The binder covered a long, helical surface of vacuolar protein sorting-associated protein 2-like protein 1 from flowering plants (Mesangiospermae). A strip rich in leucine and other nonpolar residues ran along this surface, bordered by polar and charged side chains.

Target sequence: MSFLFGQKKSPAELLRENKRMLDKSIREIERERQGLQNQEKKLIAEIKKTAKQGQMGAVKVMAKDLIRTRHQITKFYALKSQLQGVSLRIQTLKSTQAMGEAMKGVTKAMGQMNRQMKPTSFAEDYARV

The starting binder laid two helices along the strip: MSSSSRKKILKRIIKAQKGLLDFLKEFKDDDDDDDDDDEKREFIKEAIELVREMEKVVKILGGDSDLVEEFRDIQELVLVILYELLDDLDDD

Co-folded model of the target and the binder:
């Protein structure tokens, strides 16, 4: 509901949206990391095959590609871990704020309920009929 | 990682820090005497850690000087507010 006539999003709503977008990035990074690990497995197999064929010049090139692939996998793990930490921290802040707001709402509702639930002469009024 | 993907994540981190800044401005203005000092202190500590964790993401991403500068400008404002809030509690 982004179109709220004259209303703007609260800071808590903005943090929730920001967490959701970061969680999306975490999933995208994980998919990319899994793809790189599959490429690593294939490259290891090709290196073994090529080495048995005696093509050591090609093996040297493939080994450099393997090292680069492993470094990228390590970077994706580090990035994912840090984004998960950010996302968790945002959720912790949201939970603390949501609890405080919920308690304020409960206190207000209890005050309204007490006023509405005061004993009345309702039965007397109804019985007049 | 592609340059486009790196910029997307960096922009999302910047938006998260802007959200934190707005949240802290309301937190500072809505200081209620009913709030427990221990709860306030815990919240401030969590926000400081969030800033540190966002900084680590920016360091891993690197690159794009304009976006990194924007992040740093907002970070400075956030940290000033957080340390003022923490100092106020320690004086109590």
């Amino acid at each position: 509901m982004s179109f709220l006539f004259g209303q703007k999003k609260s800071p808590a709503e903005l943090l929730r949206e920001n967490k959701r977008m970061l969680d999306k990035s975490i999933r995208e990074i994980e998919r990319e990391r899994q793809g790189l690990q599959n490429q690593e497995k294939k490259l290891i197999a090709e290196i073994k095959k090529t080495a048995k064929q005696g093509q050591m010049g090609a093996v040297k090139v493939m080994a450099k590609d393997l090292i680069r692939t492993r470094h990228q996998i390590t970077k994706f793990y580090a990035l994912k871990s840090q984004l998960q930490g950010v996302s968790l921290r945002i959720q912790t802040l949201k939970s603390t704020q949501a609890m405080g707001e919920a308690m304020k709402g409960v206190t207000k509702a209890m005050g309204q309920m007490n006023r509405q639930m005061k004993p009345t002469s309702f039965a007397e009024d109804y019985a007049r009929v | 990682m592609s340059s486009s993907s790196r910029k997307k994540i960096l922009k999302r981190i910047i938006k998260a820090q802007k959200g934190l800044l707005d949240f802290l401005k309301e937190f500072k203005d809505d200081d209620d005497d009913d709030d427990d000092d221990d709860e306030k202190r815990e919240f401030i500590k969590e926000a400081i850690e969030l800033v540190r964790e966002m900084e680590k993401v920016v360091k891993i991403l690197g690159g794009d000087s304009d976006l990194v500068e924007e992040f740093r400008d907002i970070q400075e404002l956030v940290l000033v507010i957080l340390y003022e809030l923490l100092d106020d509690l320690d004086d109590d």

All structures and outcomes were computed rather than measured, with the effect of each swap inferred from how a model judged the predicted interface. Each variant was made from, and compared with, the best design so far, called the reference.

## Variant 1

R12W + F43S + L50W was a far poorer predicted binder, and the model could not place it reliably. In the reference, binder Arg12 formed a salt bridge with target Glu28, Phe43 covered target Leu93 and Thr96, and Leu50 lay against target Val86, Arg89 and Ile90. Lost charge pairing, lost nonpolar contact and crowding by tryptophan were all plausible causes.

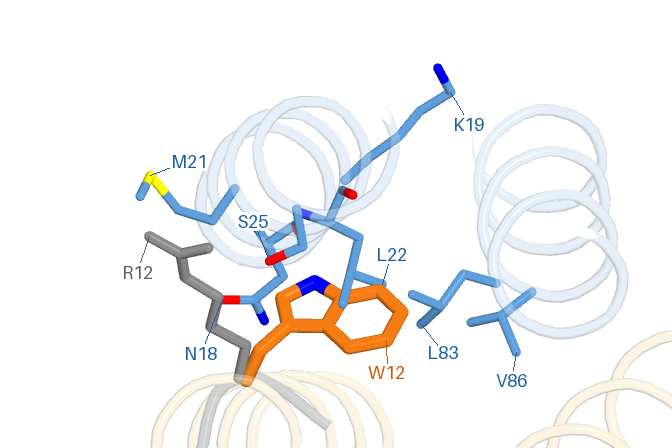
R12W overlaid on the reference pose near target Met21, Leu22 and Ser25, with the old side chain gray, the new one orange and target residues blue. Dashes in these pictures mark polar contacts in a single prediction; some don't hold up in repeat predictions, and the text doesn't count them.

## Variant 2

I9L + E39L + F43I outperformed the starting design in silico and became the reference. Binder Leu9 kept its predecessor's contact with target Leu83 but exchanged Ile29 for Leu79. On the binder's second helix, Leu39 reached target Thr96 and Gly100, where glutamate had found no stable partner, while Ile43 retained target Leu93 and Thr96 and added Gln97. Wider nonpolar coverage probably helped, although no swap was tested alone.

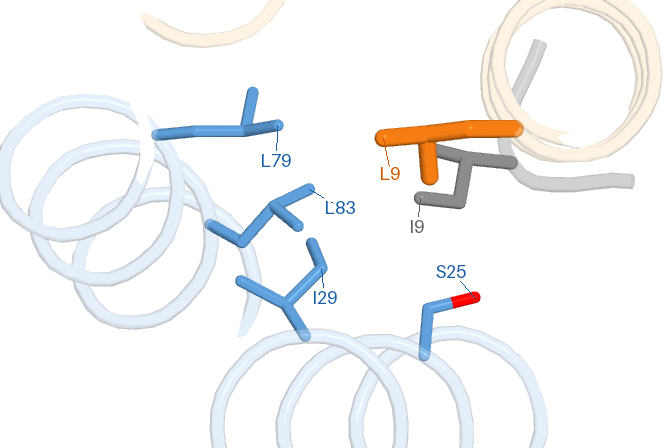
I9L beside target Ile29, Leu79 and Leu83.

## Variant 3

With K8H + I43H, predicted binding was greatly reduced. Binder position 8 lost its salt bridge to target Glu28, the binder shifted, and His43 met target Ala98 instead of the Leu93 patch. Histidine, polar and usually uncharged, was probably a poor substitute for either lysine's charge or isoleucine's hydrocarbon surface.

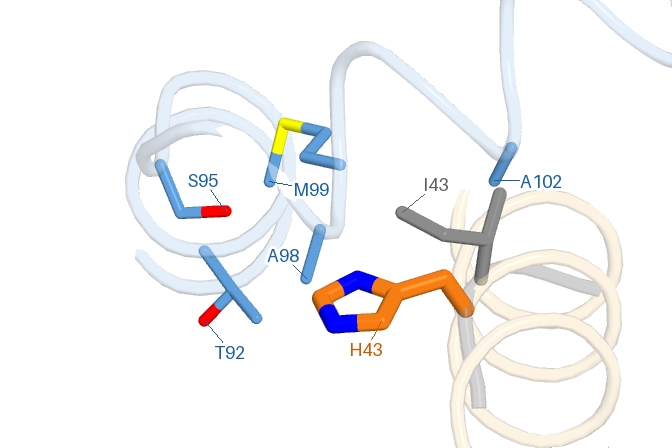
I43H near target Ser95, Ala98 and Met99, with the old binder overlaid on the new pose.

## Variant 4

The calculation strongly disfavored L9Q + E46F + A47G and gave no dependable arrangement of the complex. Binder Leu9 had rested between target Leu79 and Leu83, Glu46 had hydrogen-bonded to target Thr96, and Ala47 had grazed target Leu93. An amide among leucines, the missing hydrogen bond or a helix loosened by glycine could each have contributed.

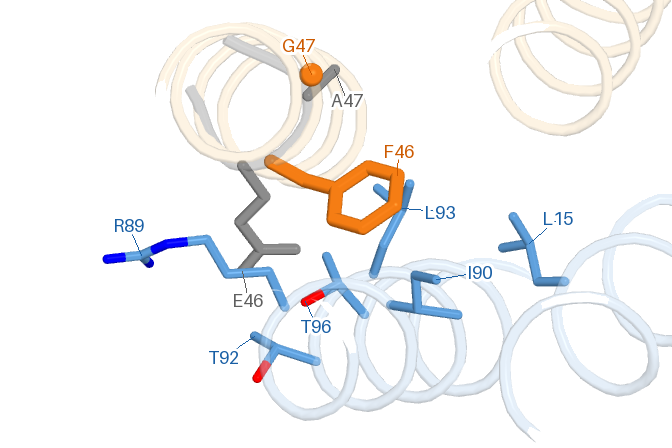
E46F + A47G overlaid on the reference pose near target Thr92, Leu93 and Thr96.

## Variant 5

F23L + E46S + L61F was expected to be a much weaker binder, and its position on the target was uncertain. The swaps shortened binder Phe23, which had spanned target Pro11, Leu15, Leu93 and Gln97, and binder Glu46, which had reached target Thr92 and Thr96. They also added bulk beside target Leu79, so both gaps and crowding were possible.

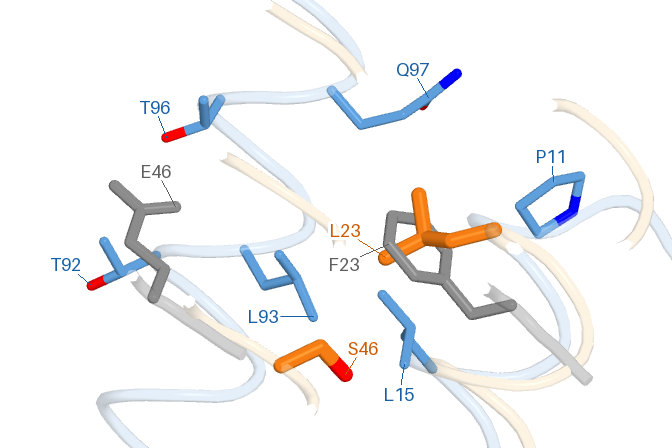
F23L + E46S overlaid on the reference pose near target Leu15, Leu93 and Thr96.

## Variant 6

E26A + E46Y left predicted binding essentially unchanged and was not kept. Binder Ala26 still touched target Pro11, though the salt bridge to target Lys8 was gone. Binder Tyr46 lay against target Thr92 and Thr96 without the former hydrogen bond. Neither polar interaction seemed essential, and position 46 evidently had room for a ring.

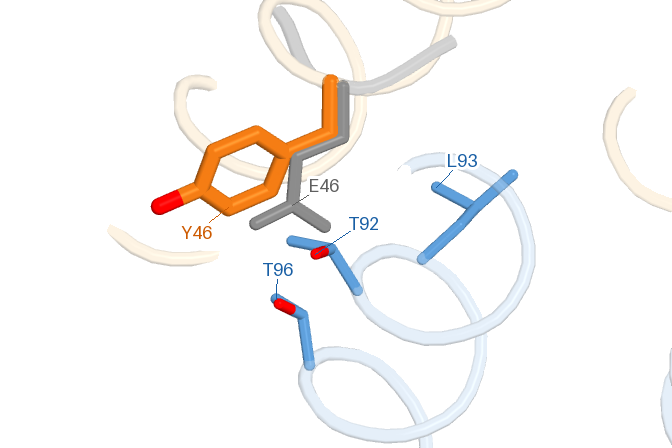
E46Y beside target Thr92, Leu93 and Thr96.

## Variant 7

A16D + E49R underperformed by a wide margin in silico. Binder Ala16 had fitted against target Asn18, whereas aspartate only skimmed Asn18, Leu22 and Val86, bringing a charge to a partly nonpolar site. Binder Arg49 put a positive charge beside target Arg89, and binder Arg12 lost its links to target Ser25 and Glu28. Either new charge could have been costly.

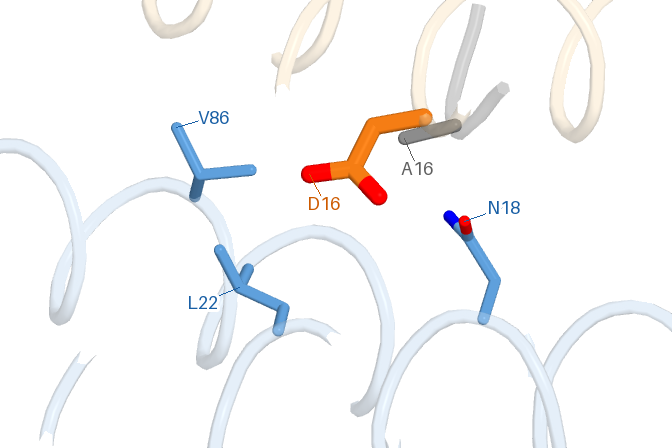
A16D beside target Asn18, Leu22 and Val86.

## Variant 8

D30E + D35E was neither favored nor disfavored by the calculation, so the reference stood. Glu35 in the binder's loop preserved a salt bridge with target Lys104, while binder Glu30 approached the like charge of target Glu101. Lengthening these acids at the edge of the interface appeared to matter little.

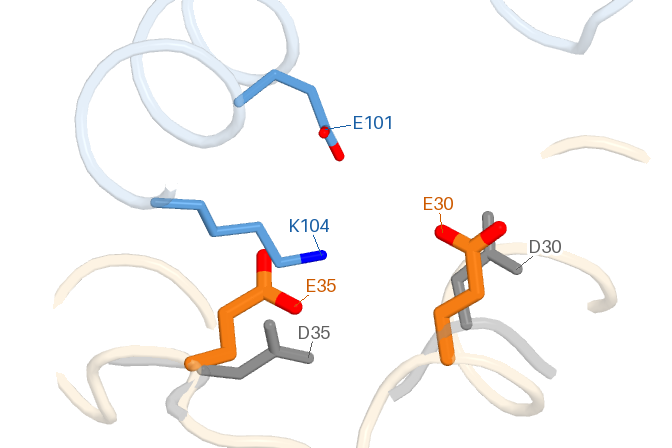
D30E + D35E near target Glu101 and Lys104.

## Variant 9

Predicted binding was about the same with E26F + D35R, which was not carried forward. Binder Phe26 replaced a salt bridge to target Lys8 with simple contact and stayed against target Pro11. Binder Arg35 paired with target Glu101 but sat near the positive Lys104. The target's mixed charges here may have accommodated either sign.

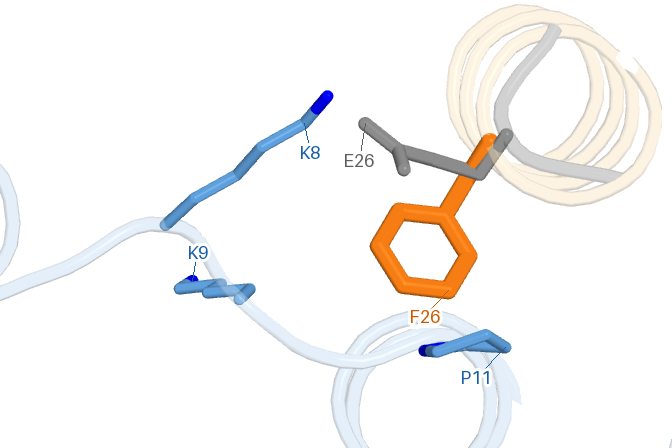
E26F beside target Lys8 and Pro11.

## Variant 10

R12Q + V57Q made a much poorer predicted binder. Binder Gln12 still hydrogen-bonded to target Ser25 but lacked arginine's contact with Met21 and salt bridge to Glu28, which also lost binder Lys8 as a partner. Binder Gln57 gained a hydrogen bond to target Gln82 while giving up Leu83. Hydrogen bonding apparently could not make up for the lost ionic and nonpolar contacts.

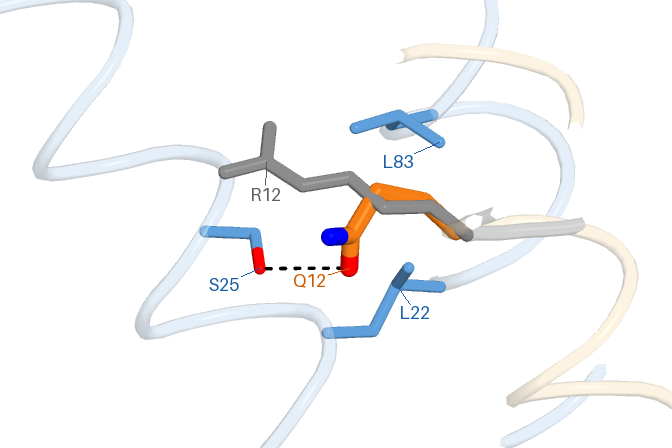
R12Q near target Leu22 and Ser25, with the old binder overlaid on the new pose.

## Variant 11

M1R + E46M + E49N was heavily disfavored by the calculation. Binder Met1 had covered target Phe76 and Leu79, but arginine made no lasting contact, and the binder moved. Its Met46 and Asn49 still reached target Thr92 and Arg89, respectively. The lost nonpolar contact at the start of the chain was a reasonable suspect, though not an isolated one.

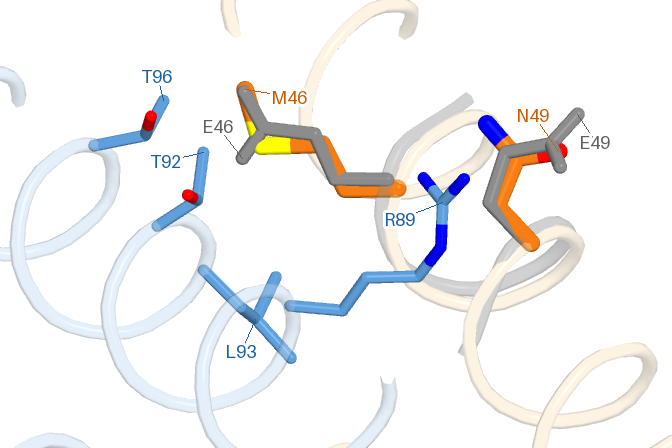
E46M + E49N beside target Arg89, Thr92, Leu93 and Thr96.

## Variant 12

Predicted binding improved with E49G + E53Q, and both swaps joined those of variant 2 in the new reference. Binder Glu53 had formed a salt bridge with target Arg89. Glutamine instead hydrogen-bonded to target Gln82 and Arg89 and settled against Gly85 and Val86. Binder Gly49 hardly reached Arg89, which now paired with binder Glu46. An amide can both donate and accept hydrogen bonds, which may have suited this border of the strip, but glycine's share in the result was unknown.

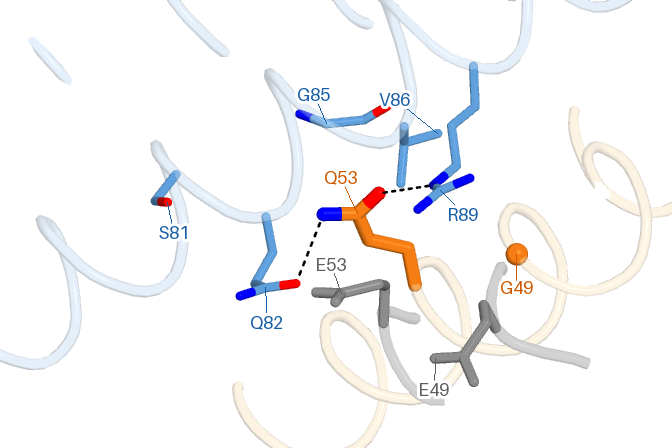
E49G + E53Q beside target Gln82, Gly85, Val86 and Arg89.

## Variant 13

I60L + D64F roughly matched the new reference in silico and was set aside. Binder Leu60 kept contact with target Ala78 and Leu79 and added Gln82, consistent with a conservative exchange. Binder position 64 had no steady partner as either residue.

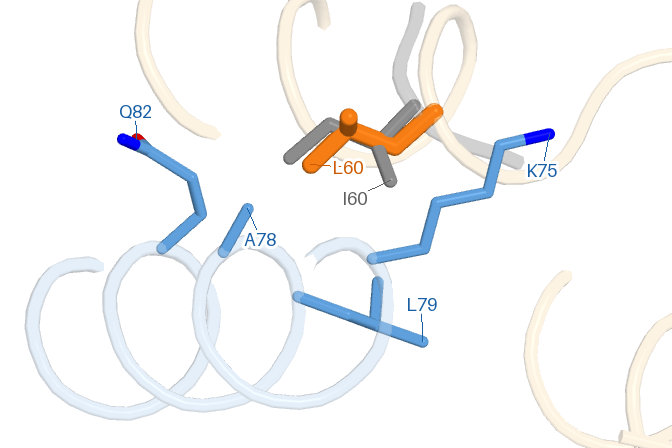
I60L beside target Ala78, Leu79 and Gln82.

## Variant 14

A16K + D30T + D36K sharply reduced predicted binding and left no trustworthy model of the complex. Binder Asp30 had only brushed target Lys104, and binder Asp36 had made no regular contact. Suspicion therefore fell on the long, charged lysine replacing Ala16 against target Asn18, in keeping with variant 7, although the other swaps could have contributed.

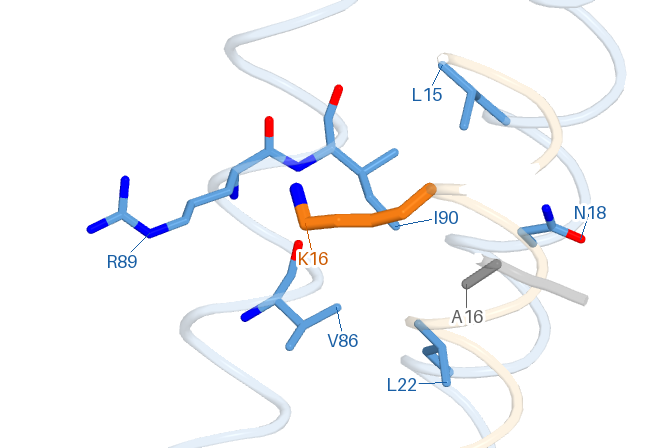
A16K overlaid on the reference pose near target Asn18, Leu22, Val86 and Ile90.

## Variant 15

A16I + F23Y was expected to be a weaker binder. Binder Ile16 reached beyond target Asn18 to Leu22 and Ile90, yet the binder shifted, its Tyr23 lost target Gln97, and its Arg12 lost the bridge to target Glu28. Added bulk may have displaced the first helix, so that new nonpolar contacts came at the expense of existing ones.

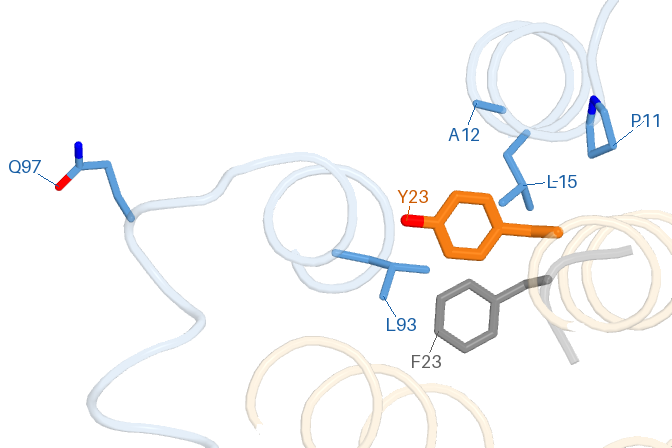
F23Y near target Leu15, Leu93 and Gln97.

## Variant 16

G19F + Q53T underperformed in silico. Despite its size, binder Phe19 made only glancing contacts around target Leu15 and Asn18, and binder Ala16 no longer nestled against Asn18, though its backbone hydrogen-bonded there. Binder Thr53 kept the hydrogen bond to target Arg89 but lost the one to Gln82, perhaps because it was too short to span both.

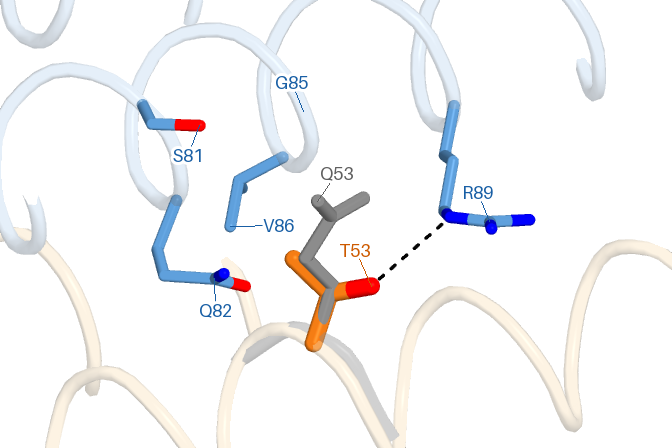
Q53T beside target Gln82, Gly85, Val86 and Arg89.

## Variant 17

Little changed in predicted binding with D34S + D92N, and the reference was retained. Binder Asp34 had only skimmed target Lys108, and serine had no consistent partner. The binder's last residue made no stable target contact before or after, so there was probably little to lose.

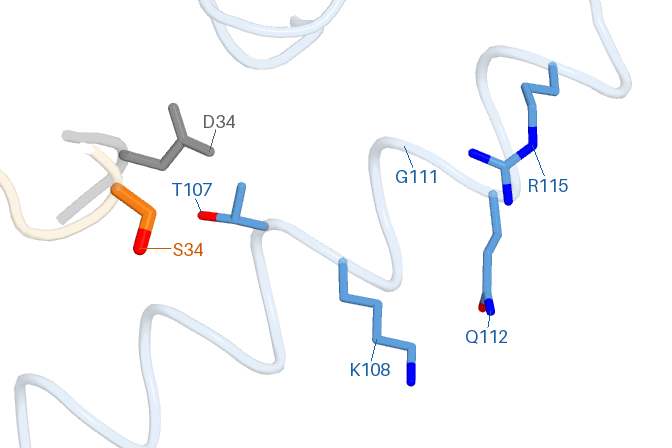
D34S near target Lys108 and Gln112.

## Variant 18

F23Y + Q53E + D64F was a poorer predicted binder. Binder Tyr23 gained a hydrogen bond to target Gln97, but binder Glu53 lacked glutamine's hydrogen bonds to target Gln82 and Arg89. Binder Phe64 again found no partner and had been tolerated in variant 13. The cost thus probably lay at position 53, position 23 or both.

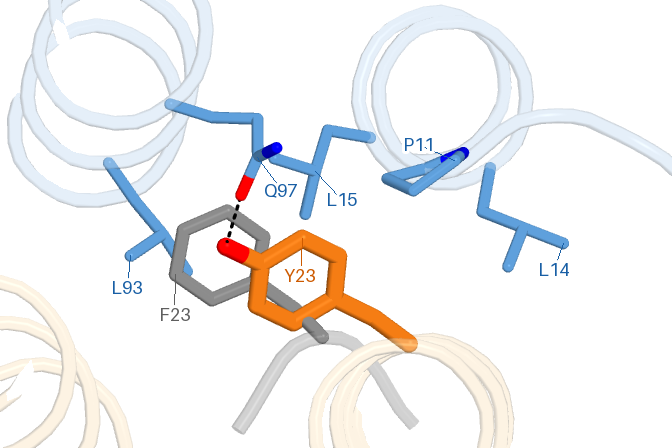
F23Y beside target Pro11, Leu15, Leu93 and Gln97.

## The final design and what the predictions favored

The best design was variant 12, which carried I9L + E39L + F43I + E49G + E53Q. It had a confidently modelled interface and was expected to be a much stronger binder than the start.

Final sequence: MSSSSRKKLLKRIIKAQKGLLDFLKEFKDDDDDDDDDDLKREIIKEAIGLVRQMEKVVKILGGDSDLVEEFRDIQELVLVILYELLDDLDDD

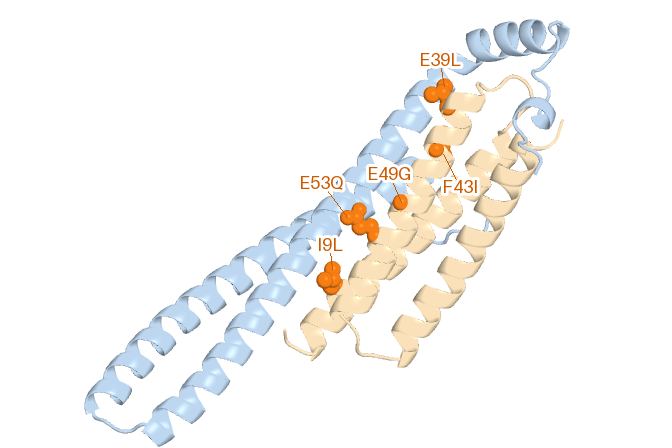
The final complex, with the target pale blue, the binder pale orange and side chains that differ from the start shown as orange spheres.

The predictions favored nonpolar coverage along the whole strip. Binder Met1, Leu9, Ile60 and Leu61 surrounded target Leu79; binder Leu50, Met54 and Val57 covered the stretch from target Leu83 to Ile90; and binder Phe23 and Ile43 met target Leu93, with binder Leu39 extending to target Gly100. Along the borders, they favored positive side chains at binder positions 8 and 12 facing target Glu28, and glutamine at binder position 53 between target Gln82 and Arg89. Near target Asn18, the binder's small Ala16 and Gly19 fared best.

Most swaps were assessed only in groups, so the cautions remained inferences. The predictions argued against charge or bulk at binder position 16, large rings at 19 and 50, replacement of Phe23, polar side chains at 1, 9, 43 and 57, and positive charge beside target Arg89. Binder positions 26, 34, 35, 64 and 92 appeared tolerant but offered no predicted gain.